Client: How does a minibinder grip a surface where greasy side chains sit among acidic ones? My target is a predicted transcriptional regulator from Coprococcus catus, possibly just one domain of it.

Target sequence: MSERNSMTDRLQKAAAELFVLSFLMIEDSYPYQLVKDIKIMTHGLVEYSEAGLYPVISRLLNSGMISSYIITLESGRDRTYYRIEEDGKKRWRTLKDEYDKFIRISHLITERSED

Starting binder: VNPAQAKEIARLLRRLGRLQKKARKADREHEEEREEALRIIRRFGFFSEEAERQIKKVRRKHRTLFFYERQISKVYDRLYEIAEEAAQ

Here is the predicted structure of the unmutated complex.
């Protein structure tokens, strides 16, 4: 099986933490909703699986950037929600600033006169 | 299950049905509001005043949904307690 090595794939993996935190800034959420939100917001150009987001969520949870709680749905089934904490909001700002700076730097190197 | 337990179970199941209807309505309204918020964010930007107003609406709808879900959880907890009592 060939490994995916595209720049797009690597950028999506690197951006997953920023994207997850960004949607948690809206409200507490759960993996299925996060996957759907990202797909909708990007018109399907960026797509994660729930399995692909769990490592990111796990790291954020273990570092105290987010917390979790359980809600019993109307069906009687349980759902785990994640909430961004204050440290997570600080992390989000740092990540956002770093990505914005990188985008500006890349434009400096690759900018065309007609853009 | 004794007659008093049977009466309480019947009352709890009727309450559960009513709460489930309210939770499903609140869930649909929350989802609709969230979808609208995503459209607003896409159009005006994540930190725009338009997005902030929509996010506040989403959070209100979500609190309503959580309220009914918490009440449903209490009904399930009581039903489980009765089942444990009846098994003794």
């Amino acid at each position: 099986m060939s490994e995916r090595n595209s720049m797009t794939d690597r950028l999506q993996k690197a951006a997953a933490e920023l994207f997850v935190l960004s949607f948690l800034m809206i409200e507490d959420s759960y993996p299925y909703q996060l996957v759907k939100d990202i797909k909708i917001m990007t018109h399907g150009l960026v797509e994660y699986s729930e399995a692909g987001l769990y490592p990111v969520i796990s790291r954020l949870l273990n570092s105290g950037m987010i917390s979790s709680y359980i809600i019993t749905l109307e069906s009687g089934r349980d759902r785990t929600y994640y909430r961004i904490e204050e440290d997570g909001k600080k992390r989000w700002r740092t990540l956002k600033d770093e990505y914005d700076k990188f985008i500006r730097i890349s434009h400096l190197i690759t900018e065309r006169s007609e853009d | 299950v004794n007659p008093a337990q049977a009466k309480e179970i019947a009352r709890l199941l009727r309450r559960l049905g009513r709460l489930q209807k309210k939770a499903r309505k609140a869930d649909r309204e929350h989802e609709e509001e969230r979808e609208e918020a995503l459209r607003i964010i896409r159009r005006f930007g994540f930190f725009s005043e338009e997005a902030e107003r929509q996010i506040k609406k989403v959070r209100r709808k979500h609190r309503t949904l959580f309220f009914y879900e918490r009440q449903i959880s209490k009904v399930y907890d009581r039903l489980y307690e009765i089942a444990e009592e009846a098994a003794q």

Consultant: It has to cover the nonpolar patches while giving nearby charges suitable partners. All structures and outcomes here are computed, and none is confirmed by experiment. Substitutions are always in the binder, the partners they touch are the target's, and the baseline is the best design so far.

Client: Round one pairs H30N with S73G. His30, in the first helix, hydrogen-bonds to target Glu27; Ser73, in the second, grazes Thr72. Is the variant predicted to bind less well than the baseline?

Consultant: Yes, far less well, with no reliable binding mode. Asparagine may miss the acid, or glycine may loosen the helix.

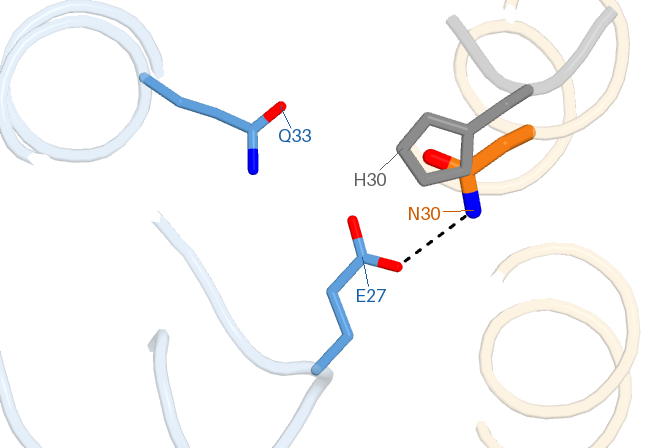
H30N near target Glu27 and Gln33, with the old side chain gray, the new one orange and target residues blue. Dashes in these pictures mark polar contacts in a single prediction; the discussion ignores those that don't recur across predictions.

Client: Next come Q20Y and V58R. Gln20 hydrogen-bonds to the backbone of target Glu74, and Val58 rests against Glu27. Stronger or weaker in the prediction?

Consultant: Much weaker, and the placement is uncertain. Either larger side chain might crowd its site.

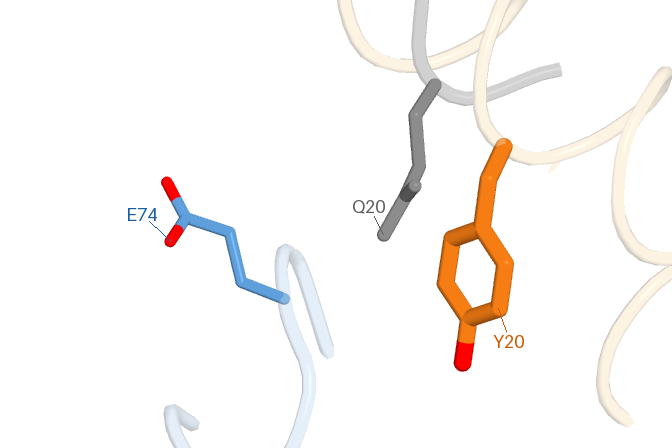
Q20Y beside target Glu74.

Client: First-helix Leu38 lies against target Phe23, Asp37 and Met41, and second-helix Ile55 against Ile26. After L38F and I55K, what binding is expected?

Consultant: Probably about the same, so the baseline stays. The ring adds target Ile40 and lysine still touches Ile26, but binder Glu31 loses its salt bridge to target Lys36. Gains and losses may cancel.

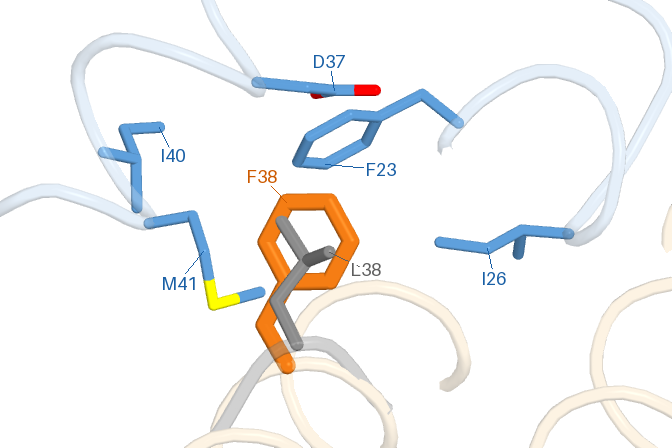
L38F among target Phe23, Ile26, Asp37, Ile40 and Met41.

Client: Now I55K, beside target Ile26, comes with K61A, where lysine has no steady partner. Is predicted binding poorer?

Consultant: Yes. Lys55 keeps the Ile26 contact and Ala61 stays unengaged, so the contacts don't explain the drop.

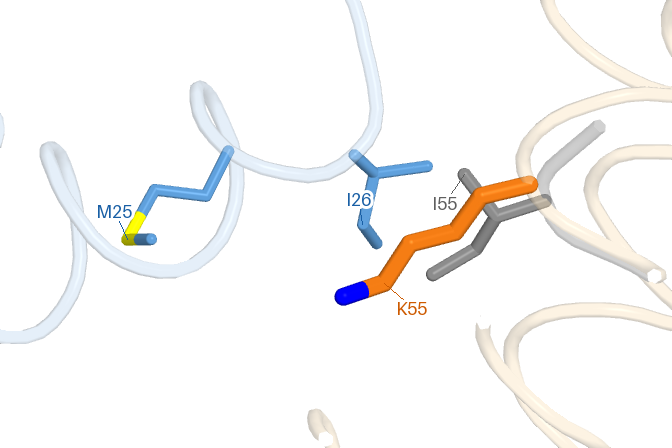
I55K near target Met25 and Ile26.

Client: What of R34I with I55V? First-helix Arg34 salt-bridges target Glu27 and Asp37 and touches Gln33, while Ile55 meets Ile26. Is the modelled binder stronger or weaker?

Consultant: Far weaker, with no dependable pose. Isoleucine cannot pair with either acid, a likely cost, though valine may contribute.

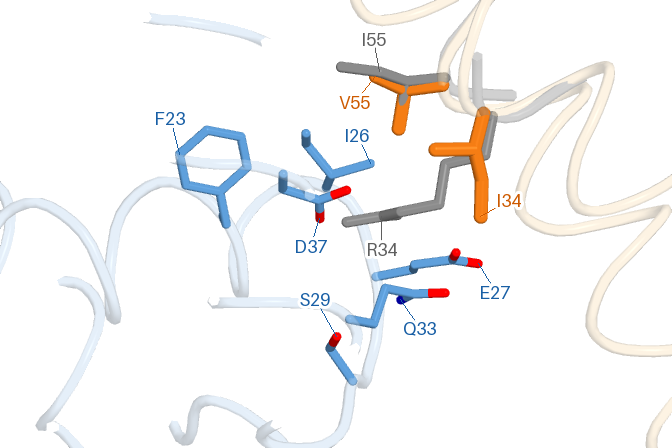
R34I and I55V overlaid on the earlier pose, near target Ile26, Glu27 and Asp37.

Client: Ala23 skims target Glu74, Arg34 bridges the two acids, and Ile41 lies on Ile26 and Met41. After A23R, R34T and I41Y, what is predicted?

Consultant: Probably much poorer binding, and no trustworthy complex. Threonine is short and uncharged, but three simultaneous substitutions obscure the cause.

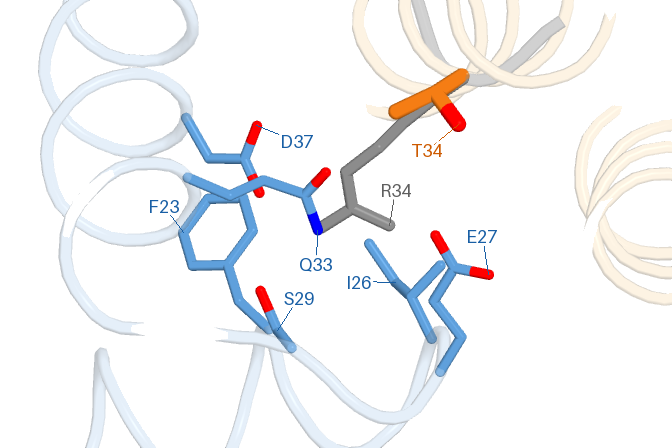
R34T overlaid on the earlier pose, near target Glu27, Gln33 and Asp37.

Client: L38F, at the patch around target Phe23, now joins F66M. Second-helix Phe66 covers the strand residues Ile71 and Tyr81. Is this expected to bind less well?

Consultant: Yes. Phe38 keeps leucine's partners, while Met66 touches target Tyr69 and Ile71 but leaves Tyr81. Losing contact between the two rings may hurt.

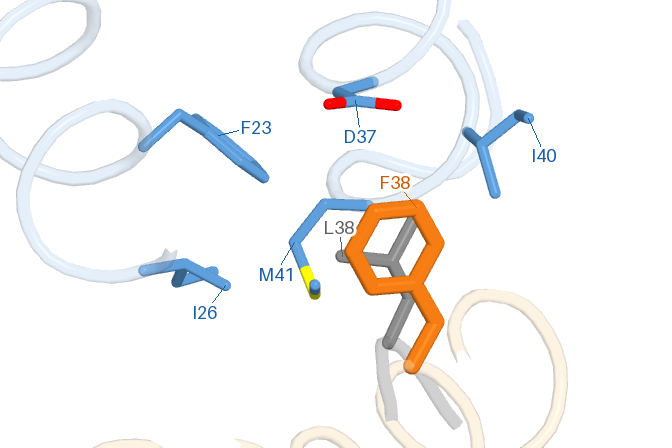
L38F with target Phe23, Ile26, Asp37, Ile40 and Met41.

Client: Take Q20D and E69M. Gln20 bonds to the target's Glu74 backbone, and Glu69 leans on Ile71. Stronger or weaker, as computed?

Consultant: Much weaker. Met69 adds target Leu73, but Asp20 hardly reaches Glu74, and binder Arg24 loses its salt bridge there. Aspartate's side chain cannot donate glutamine's hydrogen bond and may repel the acid.

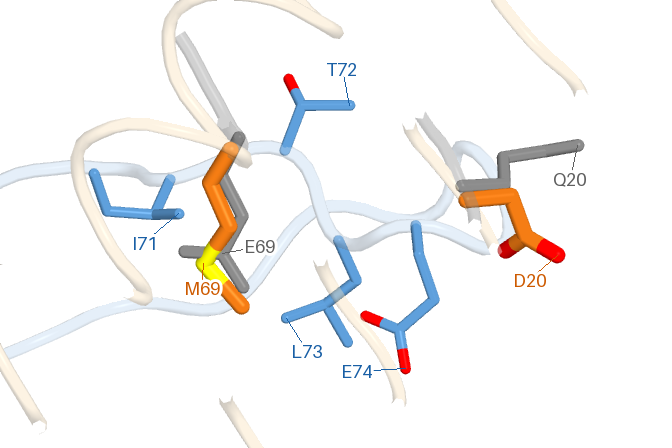
E69M and Q20D along target Ile71, Thr72, Leu73 and Glu74.

Client: Glu31 salt-bridges target Lys36, and Phe66 covers Ile71 and Tyr81. After E31P and F66L, how does predicted binding look?

Consultant: Probably far poorer, with no settled docking. Proline may disrupt the first helix, and leucine offers no ring.

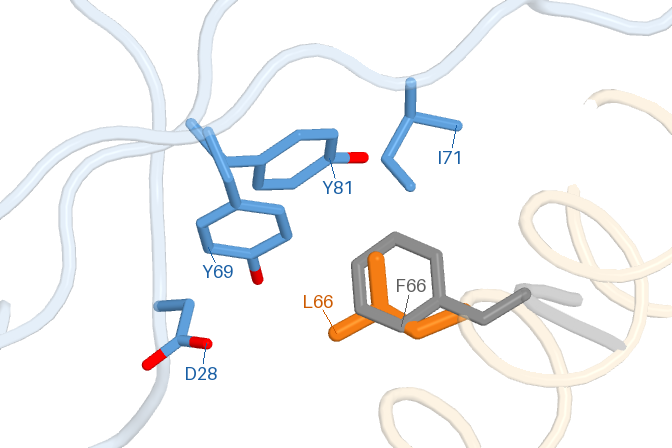
F66L near target Asp28, Tyr69, Ile71 and Tyr81.

Client: R34Q, I41M and I55W replace the bridge to target Glu27 and Asp37 and two residues touching Ile26. Is the variant predicted to bind less well?

Consultant: Yes, by a wide margin, and no convincing pose emerges. The lost positive charge is again a suspect, as is tryptophan's bulk.

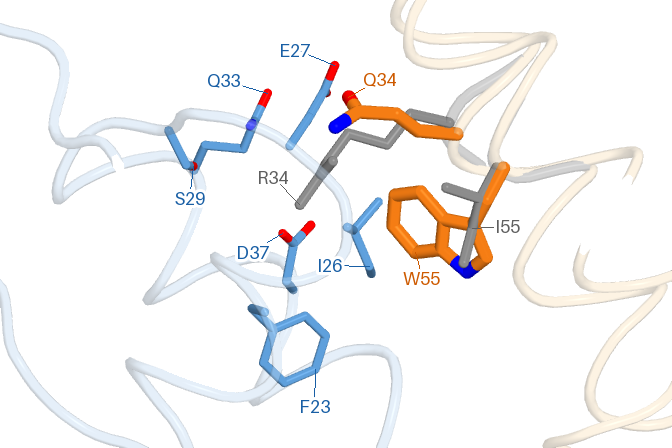
R34Q and I55W overlaid on the earlier pose, near target Ile26, Glu27 and Asp37.

Client: Consider L38F, F47L and E69L. Leu38 meets target Phe23, Asp37 and Met41; Phe47, in the loop, meets Trp92; Glu69 meets Ile71. Is the prediction stronger or weaker?

Consultant: Stronger, and all three enter the baseline. Phe38 and Leu47 keep those partners, binder Phe46 gains target Trp92, and Leu69 spans Ile71, Leu73 and Glu74. Leucine plausibly suits that greasy strand better than an acid does. Still, methionine there accompanied a loss, and no substitution is isolated.

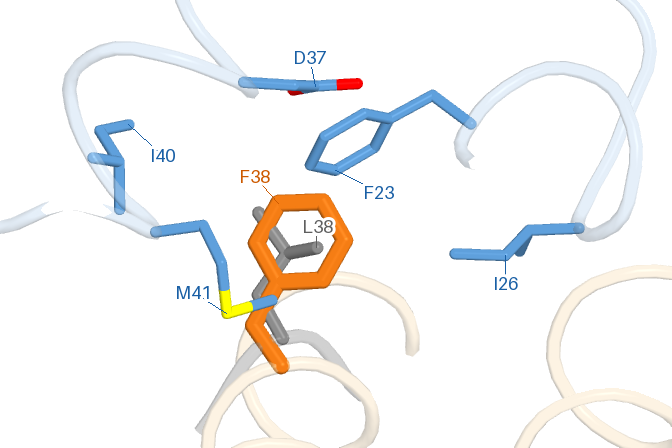
L38F against target Phe23, Ile26, Asp37, Ile40 and Met41.

Client: In that baseline, Leu47 touches target Trp92, Val58 brushes Ile26 and Glu27, and Arg59 hydrogen-bonds to the backbone of Met25 and Ile26. After L47A, V58W and R59A, what is expected?

Consultant: Probably much weaker binding. Trp58 gains packing and a hydrogen bond to target Glu27, but Ala47 loses Trp92 and Ala59 cannot make the backbone bonds. Those bonds may anchor the second helix.

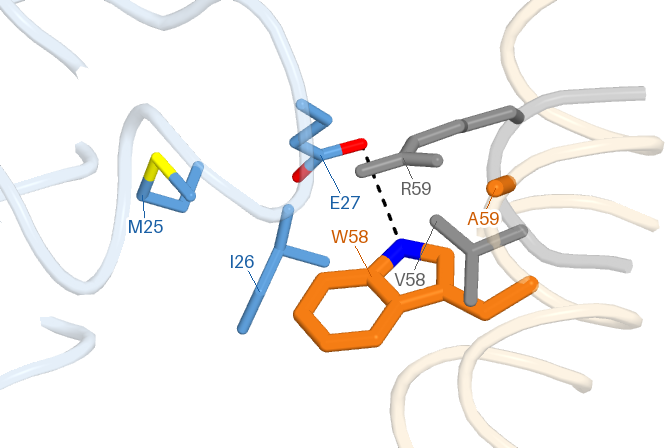
V58W and R59A beside target Met25, Ile26 and Glu27.

Client: How about R34H with I41L? Arg34 pairs with both target acids, and Ile41 now touches Met41. Is modelled binding poorer?

Consultant: Yes. His34 hydrogen-bonds to target Glu27 and Asp37, while Leu41 trades Met41 for Ile26. Mostly neutral histidine probably replaces the salt bridges only in part.

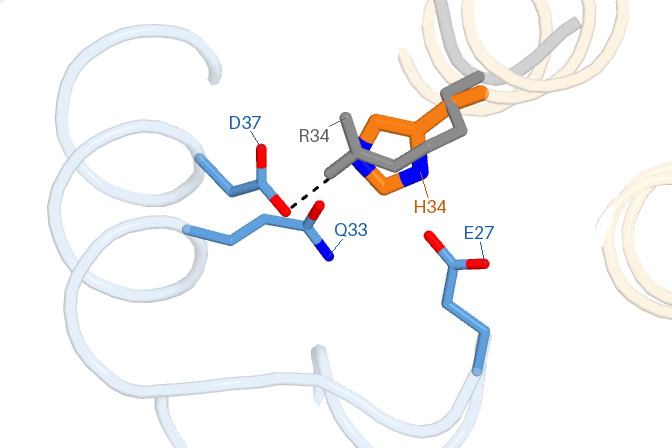
R34H facing target Glu27, Gln33 and Asp37.

Client: Then R24Y and F66V. Arg24 salt-bridges target Glu74, and Phe66 now covers Tyr69, Ile71 and Tyr81. Predicted stronger or weaker?

Consultant: Far weaker. Tyr24 finds no steady partner, and Val66 scarcely reaches target Ile71. Both the lost charge pair and the uncovered aromatic patch could matter.

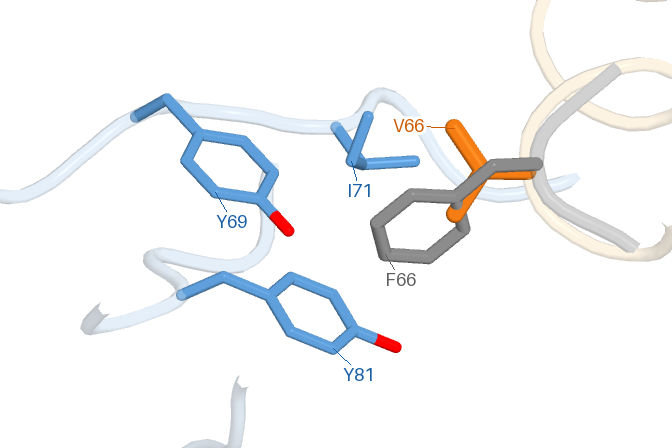
F66V opposite target Tyr69, Ile71 and Tyr81.

Client: Arg42 hydrogen-bonds to target His43 and the Ile40 backbone, and Arg59 to the Met25 and Ile26 backbone. After R42F and R59E, what is the computed outcome?

Consultant: Probably far poorer binding. Phe42 merely rests on target His43, and Glu59 disengages. Neither side chain can donate hydrogen bonds to backbone carbonyls, which may explain it.

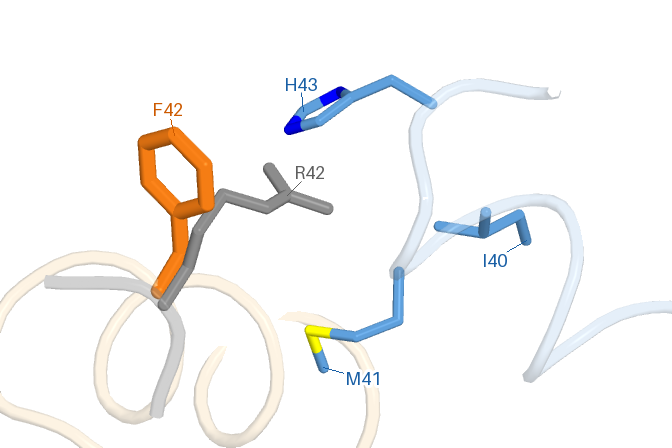
R42F near target Ile40, Met41 and His43.

Client: Suppose L47A comes with R70N. Leu47 touches target Trp92, while Arg70 has no steady partner. Is this predicted to bind less well?

Consultant: No, about as well, and the baseline stands. Ala47 and binder Phe46 both lose target Trp92, while Asn70 just grazes Ile71. That tryptophan contact seems dispensable, pointing to positions 58 and 59 for the drop in round twelve.

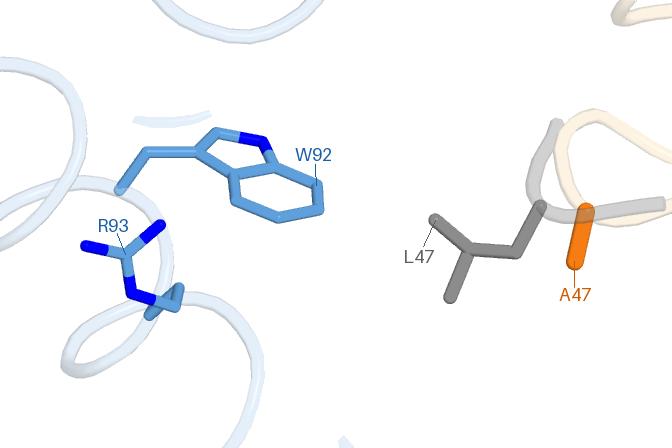
L47A near target Trp92 and Arg93.

Client: And D27R with I55K? First-helix Asp27 has no steady partner, and Ile55 touches target Ile26. Stronger or weaker in the prediction?

Consultant: Stronger, and both are kept. Binder Arg27 salt-bridges target Glu74, despite lying near the like-charged Arg79, and Lys55 retains Ile26. The new bridge is the likelier cause, since earlier variants with I55K brought no gain, though neither substitution appears alone.

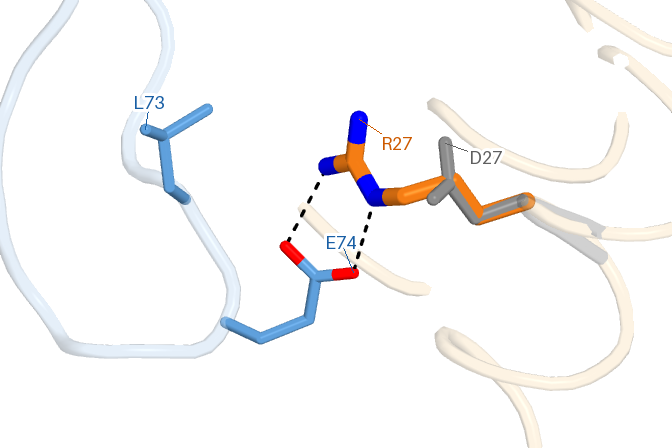
D27R beside target Leu73 and Glu74.

Client: Which design comes out best overall?

Consultant: That one, carrying D27R, L38F, F47L, I55K and E69L. It is predicted to bind far better than the start, with a confidently modelled interface.

Final binder: VNPAQAKEIARLLRRLGRLQKKARKARREHEEEREEAFRIIRRFGFLSEEAERQKKKVRRKHRTLFFYLRQISKVYDRLYEIAEEAAQ

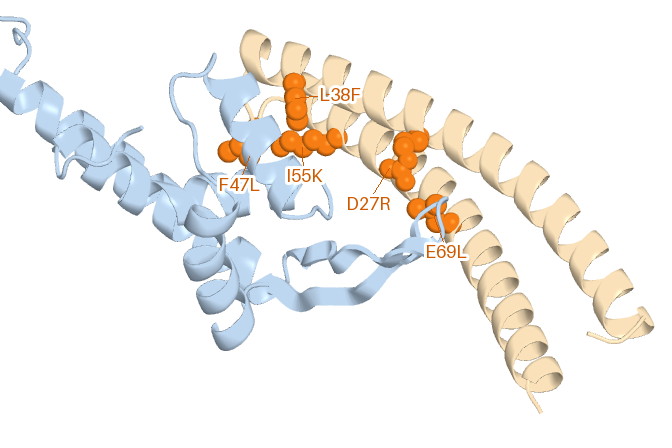
The whole final complex, target pale blue and binder pale orange, with side chains that differ from the start as orange spheres.

Client: So what does this target want from a binder?

Consultant: The predictions favor positive charges and hydrogen-bond donors facing its acids: binder Arg34 between target Glu27 and Asp37, His30 and His62 at Glu27, and Gln20 and Arg27 at Glu74. They also favor arginine at binder position 59 for the backbone of target Met25 and Ile26, and at 42 for His43.

For packing, they favor binder Phe66 over target Tyr69, Ile71 and Tyr81, with Leu69 further along that strand. Leucine or phenylalanine at binder position 38 suits target Phe23 and Met41, while binder Ile41 and Phe46 cover target Ile26. Binder position 47 looks tolerant.

Since substitutions always come in groups, the cautions are inferences: avoid neutral residues at binder position 34, acids at 20 or 59, smaller nonaromatic side chains at 66, and proline or glycine within the helices.